Student: The target is small ribosomal subunit protein bS20 from Candidatus Jorgensenbacteria, possibly just one domain of it.

Target sequence: MPRTKTAKKALRQNVRRRKQNLGRKKQLRDALKTYRAALAAGKKDEARAALPRVYQTLDKLAKVHILKRGKAKRMKSRMAKKINPR

The starting binder, a 92-residue minibinder: SSEEEKKTFAELKKAIAKVKANPDKYDEYDIVTISEMAVDLPDDAESADLLKDLAELEEELAKSDKYSKEDKKDLKENAKLANALADEIAAQ

In silico complex, binder last:
């Protein structure tokens, strides 16, 4: 195989992987911002509605090893407790 | 096309200069978008030089505390691949 084709393919694959992971990080940041803003405003229904997207993004980051699975689980539990009656 | 390749070269060269001049203005999203342009460069000596410039930029950015450990690793890996592509072009 020509080495130029090998290096170019590797670069393209690395860029694709980086874009996907950075996109997931941004989605988590945006989802957390929505959740936190709703919670600070006392809008528990809106905060609860934001959790599924936060959970999905945490799980994806754990799957690609950007976040440890235990940390993802603790974050989900902590956020769920904040919107439950206490 | 040759016209699109020339446009890509000019855009990448300009983007590298802008990031070098004010690195705190740009985040990892911006840098990976710049790196994506490098995939479409022509196989000529000027593009090999520009790939070396990109690799140098990414290595310098990787020294910054503003990037996470994972982002620094990605910057260094992209720099390695950009250098490898430049070396392969120069060897032809």
């Amino acid at each position: 195989m020509p080495r130029t084709k090998t290096a170019k393919k590797a670069l393209r694959q690395n860029v694709r992987r980086r874009k996907q992971n950075l996109g997931r990080k941004k989605q988590l940041r945006d989802a957390l911002k929505t959740y936190r803003a709703a919670l600070a405003a006392g809008k528990k229904d809106e905060a609860r509605a934001a959790l599924p997207r936060v959970y999905q993004t945490l799980d994806k980051l754990a799957k690609v090893h950007i976040l440890k699975r235990g940390k993802a689980k603790r974050m989900k539990s902590r956020m769920a407790k904040k919107i439950n009656p206490r | 096309s040759s016209e699109e390749e020339k446009k890509t070269f000019a855009e990448l060269k300009k983007a590298i200069a802008k990031v070098k001049a004010n690195p705190d203005k740009y985040d990892e999203y911006d840098i990976v978008t710049i790196s994506e342009m490098a995939v479409d460069l022509p196989d000529d000596a000027e593009s090999a030089d520009l790939l070396k410039d990109l690799a140098e930029l990414e290595e310098e950015l990787a020294k910054s505390d503003k990037y996470s450990k994972e982002d620094k690793k990605d910057l260094k890996e992209n720099a390695k691949l950009a250098n490898a592509l430049a070396d392969e072009i120069a060897a032809q």

What is the site like?

Tutor: It is mostly a helical stretch near the target's N-terminus, rich in arginine and lysine, with nonpolar side chains such as L11, V15 and L22 among the charges. The binder meets it mainly through helices 2 and 4. All structures and binding effects here are computed estimates that only experiments could confirm.

Student: The first mutant is E36H/A82D. Binder E36, in helix 2, lies against target V15 and forms a salt bridge with K19. A82, in helix 4, only grazes L11.

Tutor: Predicted binding is about the same, so the start remains the incumbent, our best design so far. The binder adopts a different pose, with H36 hydrogen-bonded to target R17 and D82 paired with R18. These contacts may offset the lost ones, but the move makes either substitution hard to judge.

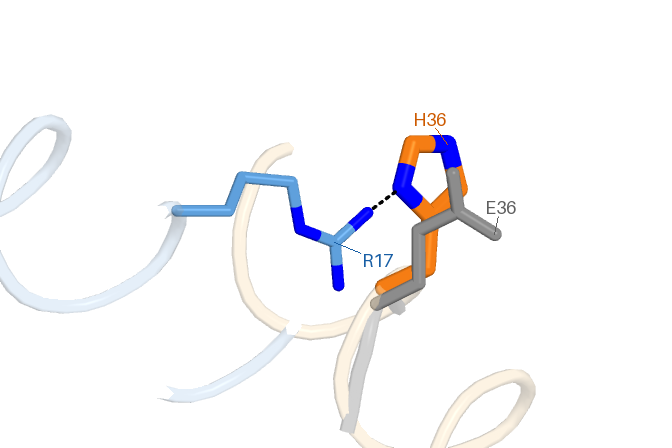
E36H near target R17, with the old binder overlaid on the new pose, the old side chain in gray, the new in orange and target residues in blue. These views use one predicted model apiece and draw its polar contacts as dashes; a bond that most other predictions lack is treated as absent in the text.

Student: What about L81N/E88I, both in helix 4? L81 touches target A10, L11 and N14, while E88 touches R3, T4 and A7 and hydrogen-bonds to the T4 backbone.

Tutor: Predicted binding is stronger, and this becomes the incumbent. N81 stays against A10 and L11 and adds a hydrogen bond to the A10 backbone. I88 rests on R3 and T4, whose side chains offer some nonpolar surface. Either change could be responsible.

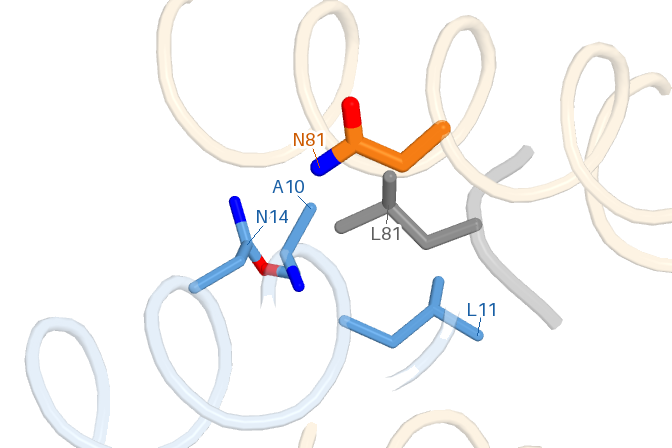
L81N with target A10, L11 and N14.

Student: And Y29M? In the incumbent, this helix 2 tyrosine leans on target L22.

Tutor: Predicted affinity falls. M29 reaches both K19 and L22, but binder E28 loses a salt bridge to K25, and D74 and N78 lose contacts with N14. A rigid ring may seat this edge better than a flexible methionine.

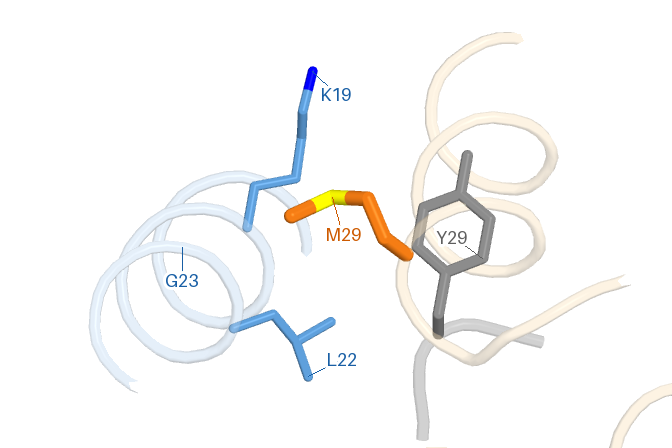
Y29M with target K19, L22 and G23.

Student: Next is E77D. From helix 4, E77 hydrogen-bonds to target N14 and forms a salt bridge with R17.

Tutor: The predicted effect is strongly negative. D77 has no lasting contact with the target. Aspartate keeps the charge but is one methylene shorter, so reach probably matters here.

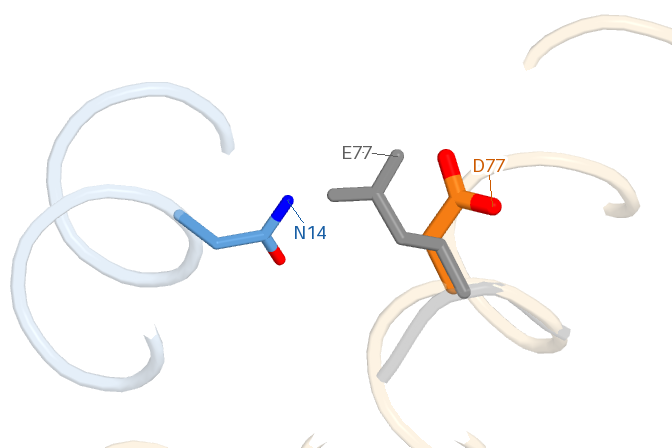
E77D near target N14, with the old binder overlaid on the new pose.

Student: How does D43F/I88T do? Loop residue D43 hydrogen-bonds to target T4 and pairs with K8, and I88 sits against R3 and T4.

Tutor: Predicted binding is much weaker. F43 touches T4 and K8, but its ring can supply neither polar interaction, while T88 keeps the same neighbors as isoleucine. I suspect the missing carboxylate, though the smaller residue at 88 may also contribute.

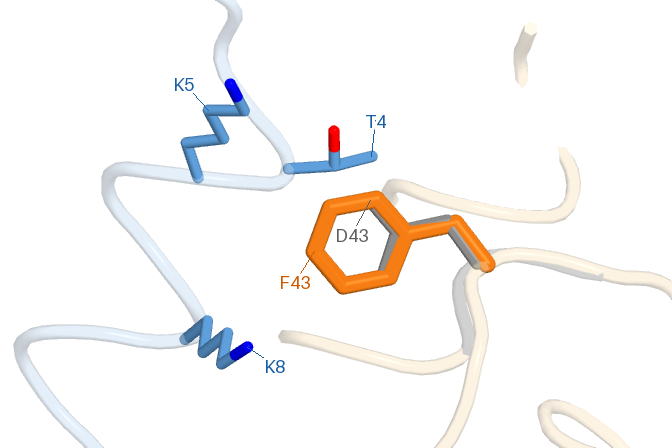
D43F near target T4, K5 and K8, with the old binder overlaid on the new pose.

Student: Then there is E36F/L41K. E36 contacts target V15 and pairs with K19, and loop residue L41 hydrogen-bonds to K8 through its own backbone.

Tutor: The pair is computed to be highly unfavorable, and the binder cannot be placed reliably, so there are no new contacts to interpret. Removing an acid and adding a lysine could be costly against such a positive surface, but that is a guess.

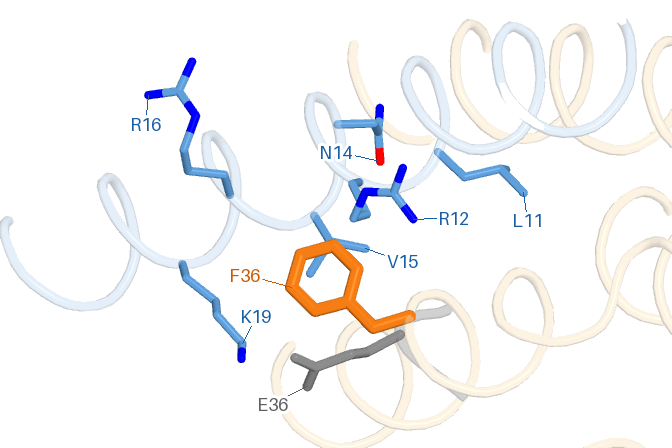
E36F, overlaid on the earlier design's pose, with target L11, R12, N14, V15, R16 and K19.

Student: What does V32A do? This helix 2 valine nestles among target R18, K19 and L22.

Tutor: Predicted affinity falls sharply. A32 still touches R18 and K19 but no longer L22. Binder Y29 also leaves L22, and S35 loses its hydrogen bond to R18. Valine's branches seem to fill a space that keeps the surrounding helix in place.

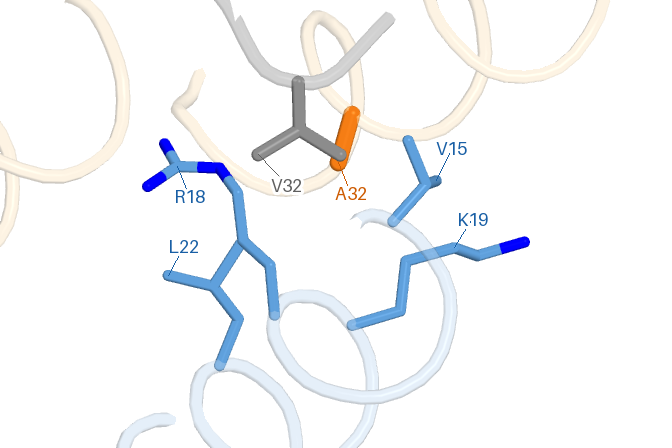
V32A with target V15, R18, K19 and L22.

Student: And D71E, in helix 4, where the aspartate forms a salt bridge with target K25?

Tutor: The predicted effect is positive, and D71E joins the incumbent. E71 keeps that bridge, while binder E28 switches from K25 to R18 and E70 gains a hydrogen bond to N21. The longer side chain may meet K25 more comfortably, letting nearby acids take other partners.

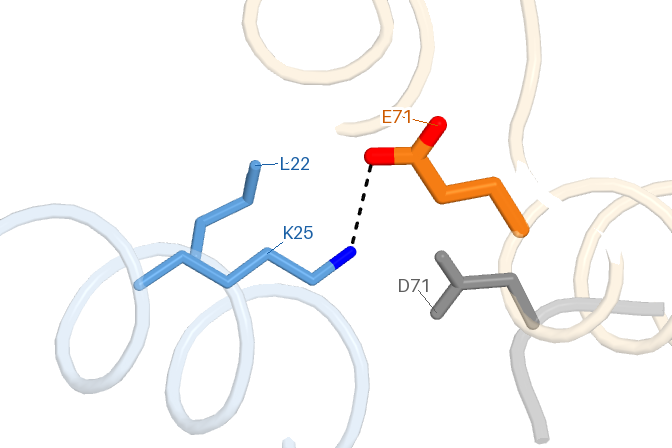
D71E with target L22 and K25.

Student: Its neighbor changes in E70Q. E70 hydrogen-bonds to target N21, pairs with K25 and touches I66.

Tutor: Predicted affinity rises, so the incumbent takes on E70Q too. Q70 lies against the target loop at H65 and I66, with a backbone-to-backbone hydrogen bond to H65. Binder S68 and E71 now touch I66 as well. With E71 already serving K25, a neutral residue may be freer to settle against that loop.

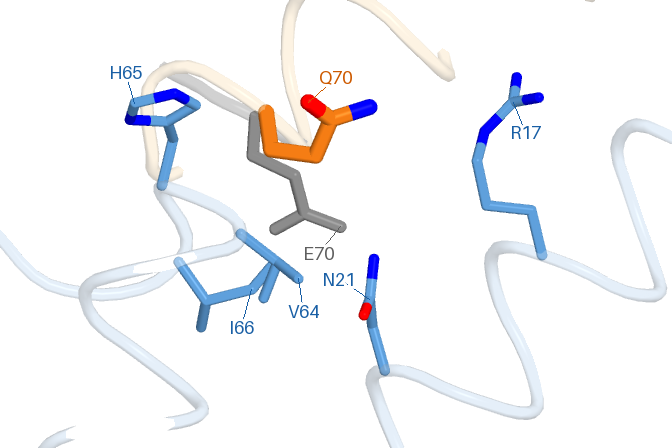
E70Q near target R17, N21, V64, H65 and I66, with the old binder overlaid on the new pose.

Student: What about L41Q alone? L41 still has its backbone hydrogen bond to target K8.

Tutor: Predicted binding is essentially unchanged, and the incumbent stays. Q41 makes the same bond, as one might expect when the main chain does the work. Elsewhere, binder D40 gains a salt bridge to R12 and S35 loses its bond to R18, changes that may cancel.

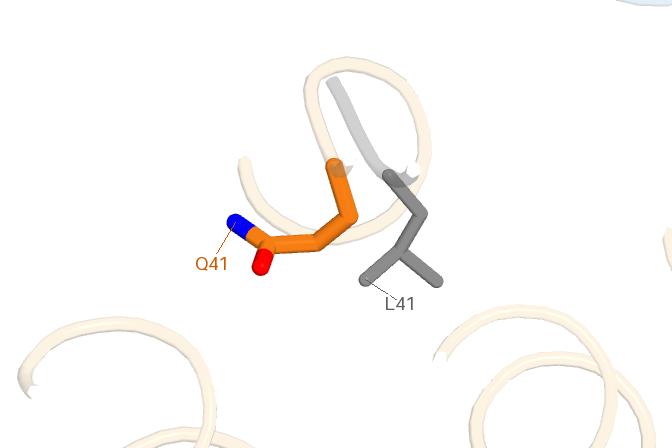
L41Q, with no target residue near enough to be drawn.

Student: Next comes S68M, at a binder loop serine that touches target I66.

Tutor: It is computed to be unfavorable. M68 also touches I66, but binder Q70 loses its contact with H65, including the backbone hydrogen bond. The extra bulk plausibly disturbs the close fit against the target loop.

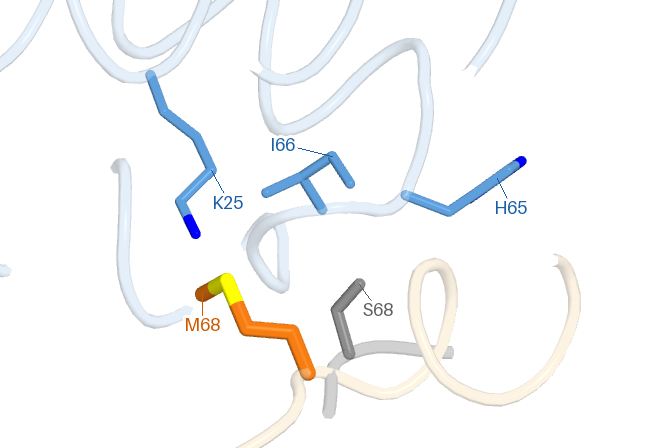
S68M with target K25, H65 and I66.

Student: And E71P? E71 pairs with target K25 and rests against I66.

Tutor: Predicted binding is far weaker. P71 only brushes H65 and I66, and binder S68 comes away from I66. Unlike aspartate or glutamate, proline offers K25 no charge, and its ring may also alter this end of helix 4.

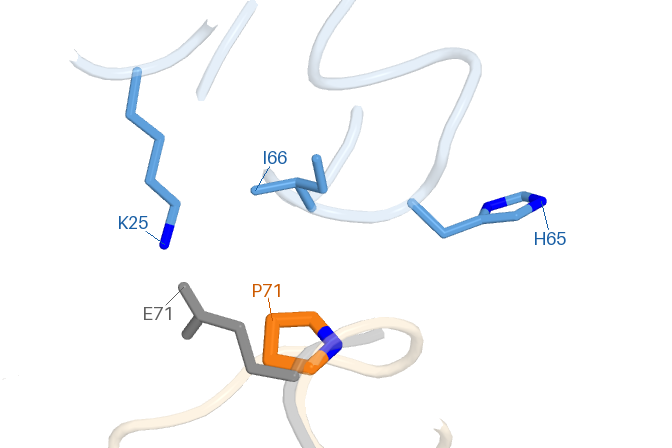
E71P with target K25, H65 and I66.

Student: How about N81E? The asparagine sits against target A10 and L11.

Tutor: Predicted affinity drops steeply. E81 touches the same residues, so the contacts do not explain it. Leucine and asparagine are both neutral, and one possibility is that a charge is expensive to bury against these nonpolar neighbors.

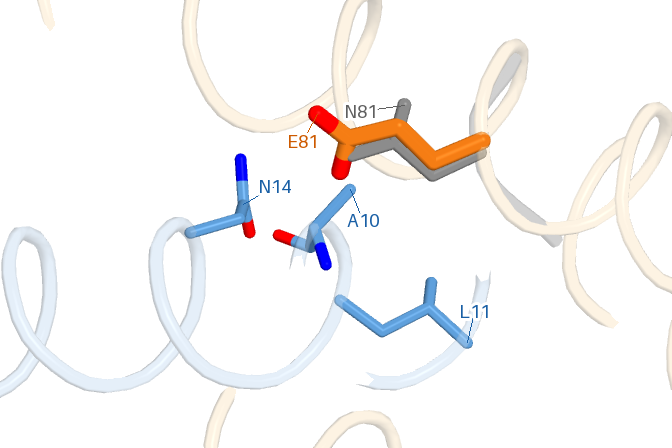
N81E with target A10, L11 and N14.

Student: Now E58W/L85Q. E58, in helix 3, forms a salt bridge with target R18. L85, in helix 4, fits against T4, A7, K8 and L11.

Tutor: Together they are computed to be very unfavorable. W58 touches L11 and V15 instead, and binder E28 and S35 also lose their bonds to R18. Q85 retains only K8. Both the stripped arginine and the lost leucine packing could matter, and this mutant cannot separate them.

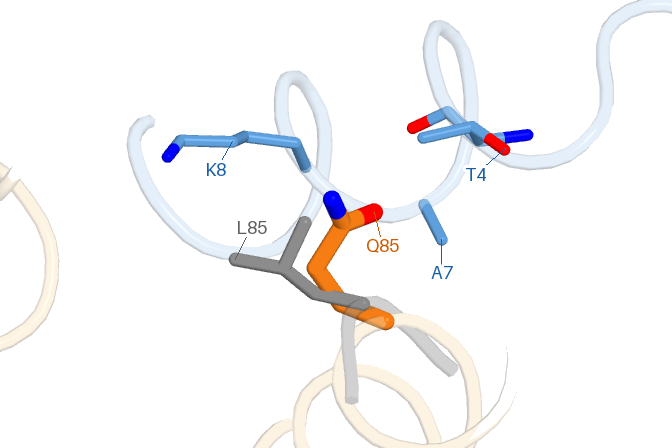
L85Q near target T4, A7 and K8, with the old binder overlaid on the new pose.

Student: What happens with E77S/A82V? E77 engages target N14 and R17, while A82 has only a glancing contact with L11.

Tutor: The predicted effect is negative, and large. V82 makes fuller contact with L11, but S77 scarcely reaches N14 and has no bridge to R17. This agrees with E77D in suggesting that 77 needs a long acid, though valine's part is unresolved.

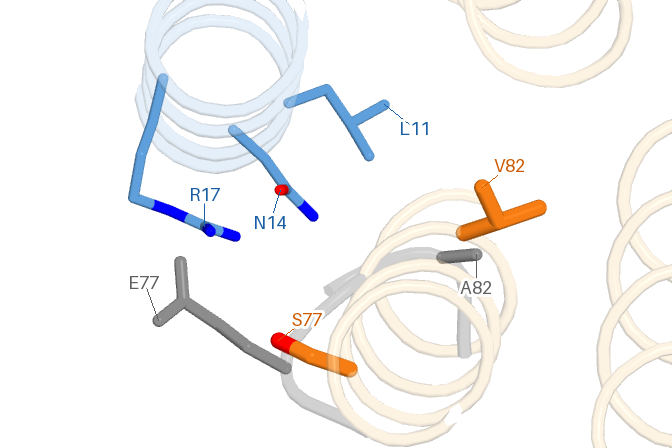
E77S/A82V with target L11, N14 and R17.

Student: And I31A, where the helix 2 isoleucine just skims target R18?

Tutor: Predicted affinity holds about level, so the incumbent is retained. A31 is similarly marginal, suggesting that this side chain adds little to the interface. The salt bridge from binder E58 to R18 disappears without an evident cost.

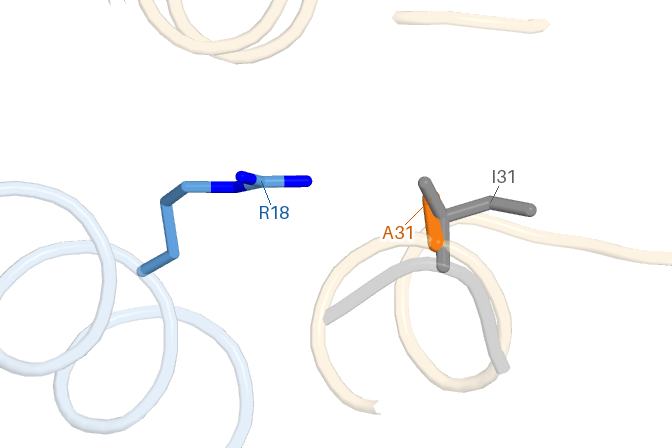
I31A with target R18.

Student: Then what about E58L, replacing that glutamate paired with target R18?

Tutor: Predicted binding is much weaker. L58 finds no consistent target contact. Binder N78 gains a hydrogen bond to R18, but E28 loses its bridge there and Q70 loses its backbone bond to H65. Since I31A tolerates losing the E58 bridge, the cost may come from wider disruption: both mutants with a nonpolar residue at 58 also pull E28 off R18.

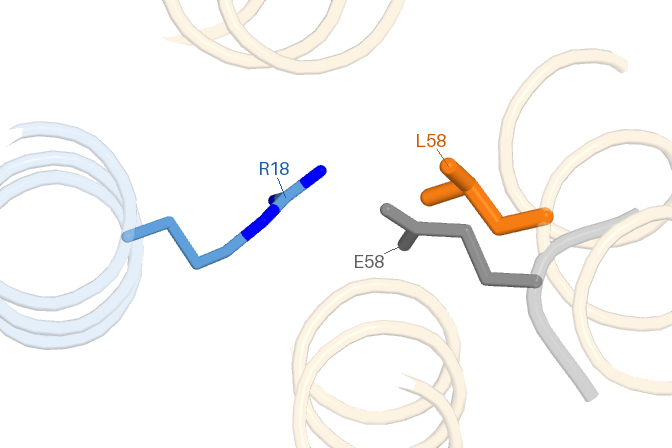
E58L with target R18.

Student: Which design is best overall?

Tutor: The one carrying E70Q/D71E/L81N/E88I, whose predicted binding is far stronger than the start's, with a confidently modelled interface.

Its sequence: SSEEEKKTFAELKKAIAKVKANPDKYDEYDIVTISEMAVDLPDDAESADLLKDLAELEEELAKSDKYSKQEKKDLKENAKNANALADIIAAQ

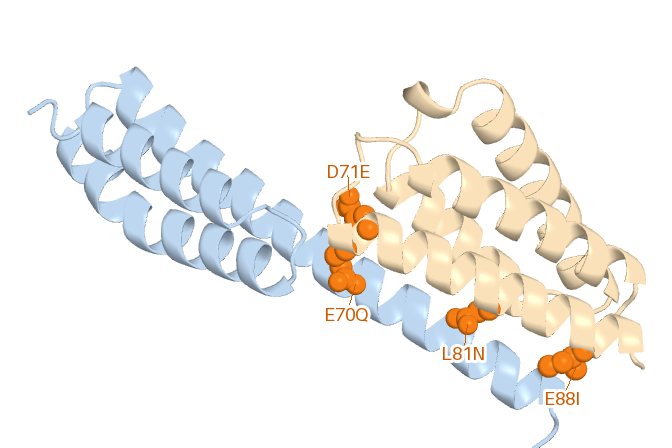
The final complex, with the target in pale blue, the binder in pale orange and side chains that differ from the start as orange spheres.

Student: So what does this target want from a binder?

Tutor: The predictions favor acids placed to reach its positive charges: binder E77 for target R17, E71 for K25, and E58 alongside E28 for R18. D43 at K8 and E36 at K19 fit that pattern, though their substitutions come only in pairs. Between the charges, the predictions favor snug nonpolar packing, with V32 and Y29 at target L22 and probably L85 near A7 and L11. The final design also has N81 and I88, whose benefit is seen only jointly. At the target's H65 and I66, a small residue at binder 68 and a neutral glutamine at 70 are preferred.

Binder positions 31 and 41 tolerate alanine and glutamine, respectively. The changes to avoid are shortening 77 or 32, adding bulk at 68, and placing methionine at 29, proline at 71 or a nonpolar residue at 58. Even against this basic target, extra acid is not always favored: both 70 and 81 do better in the predictions with an amide than with glutamate.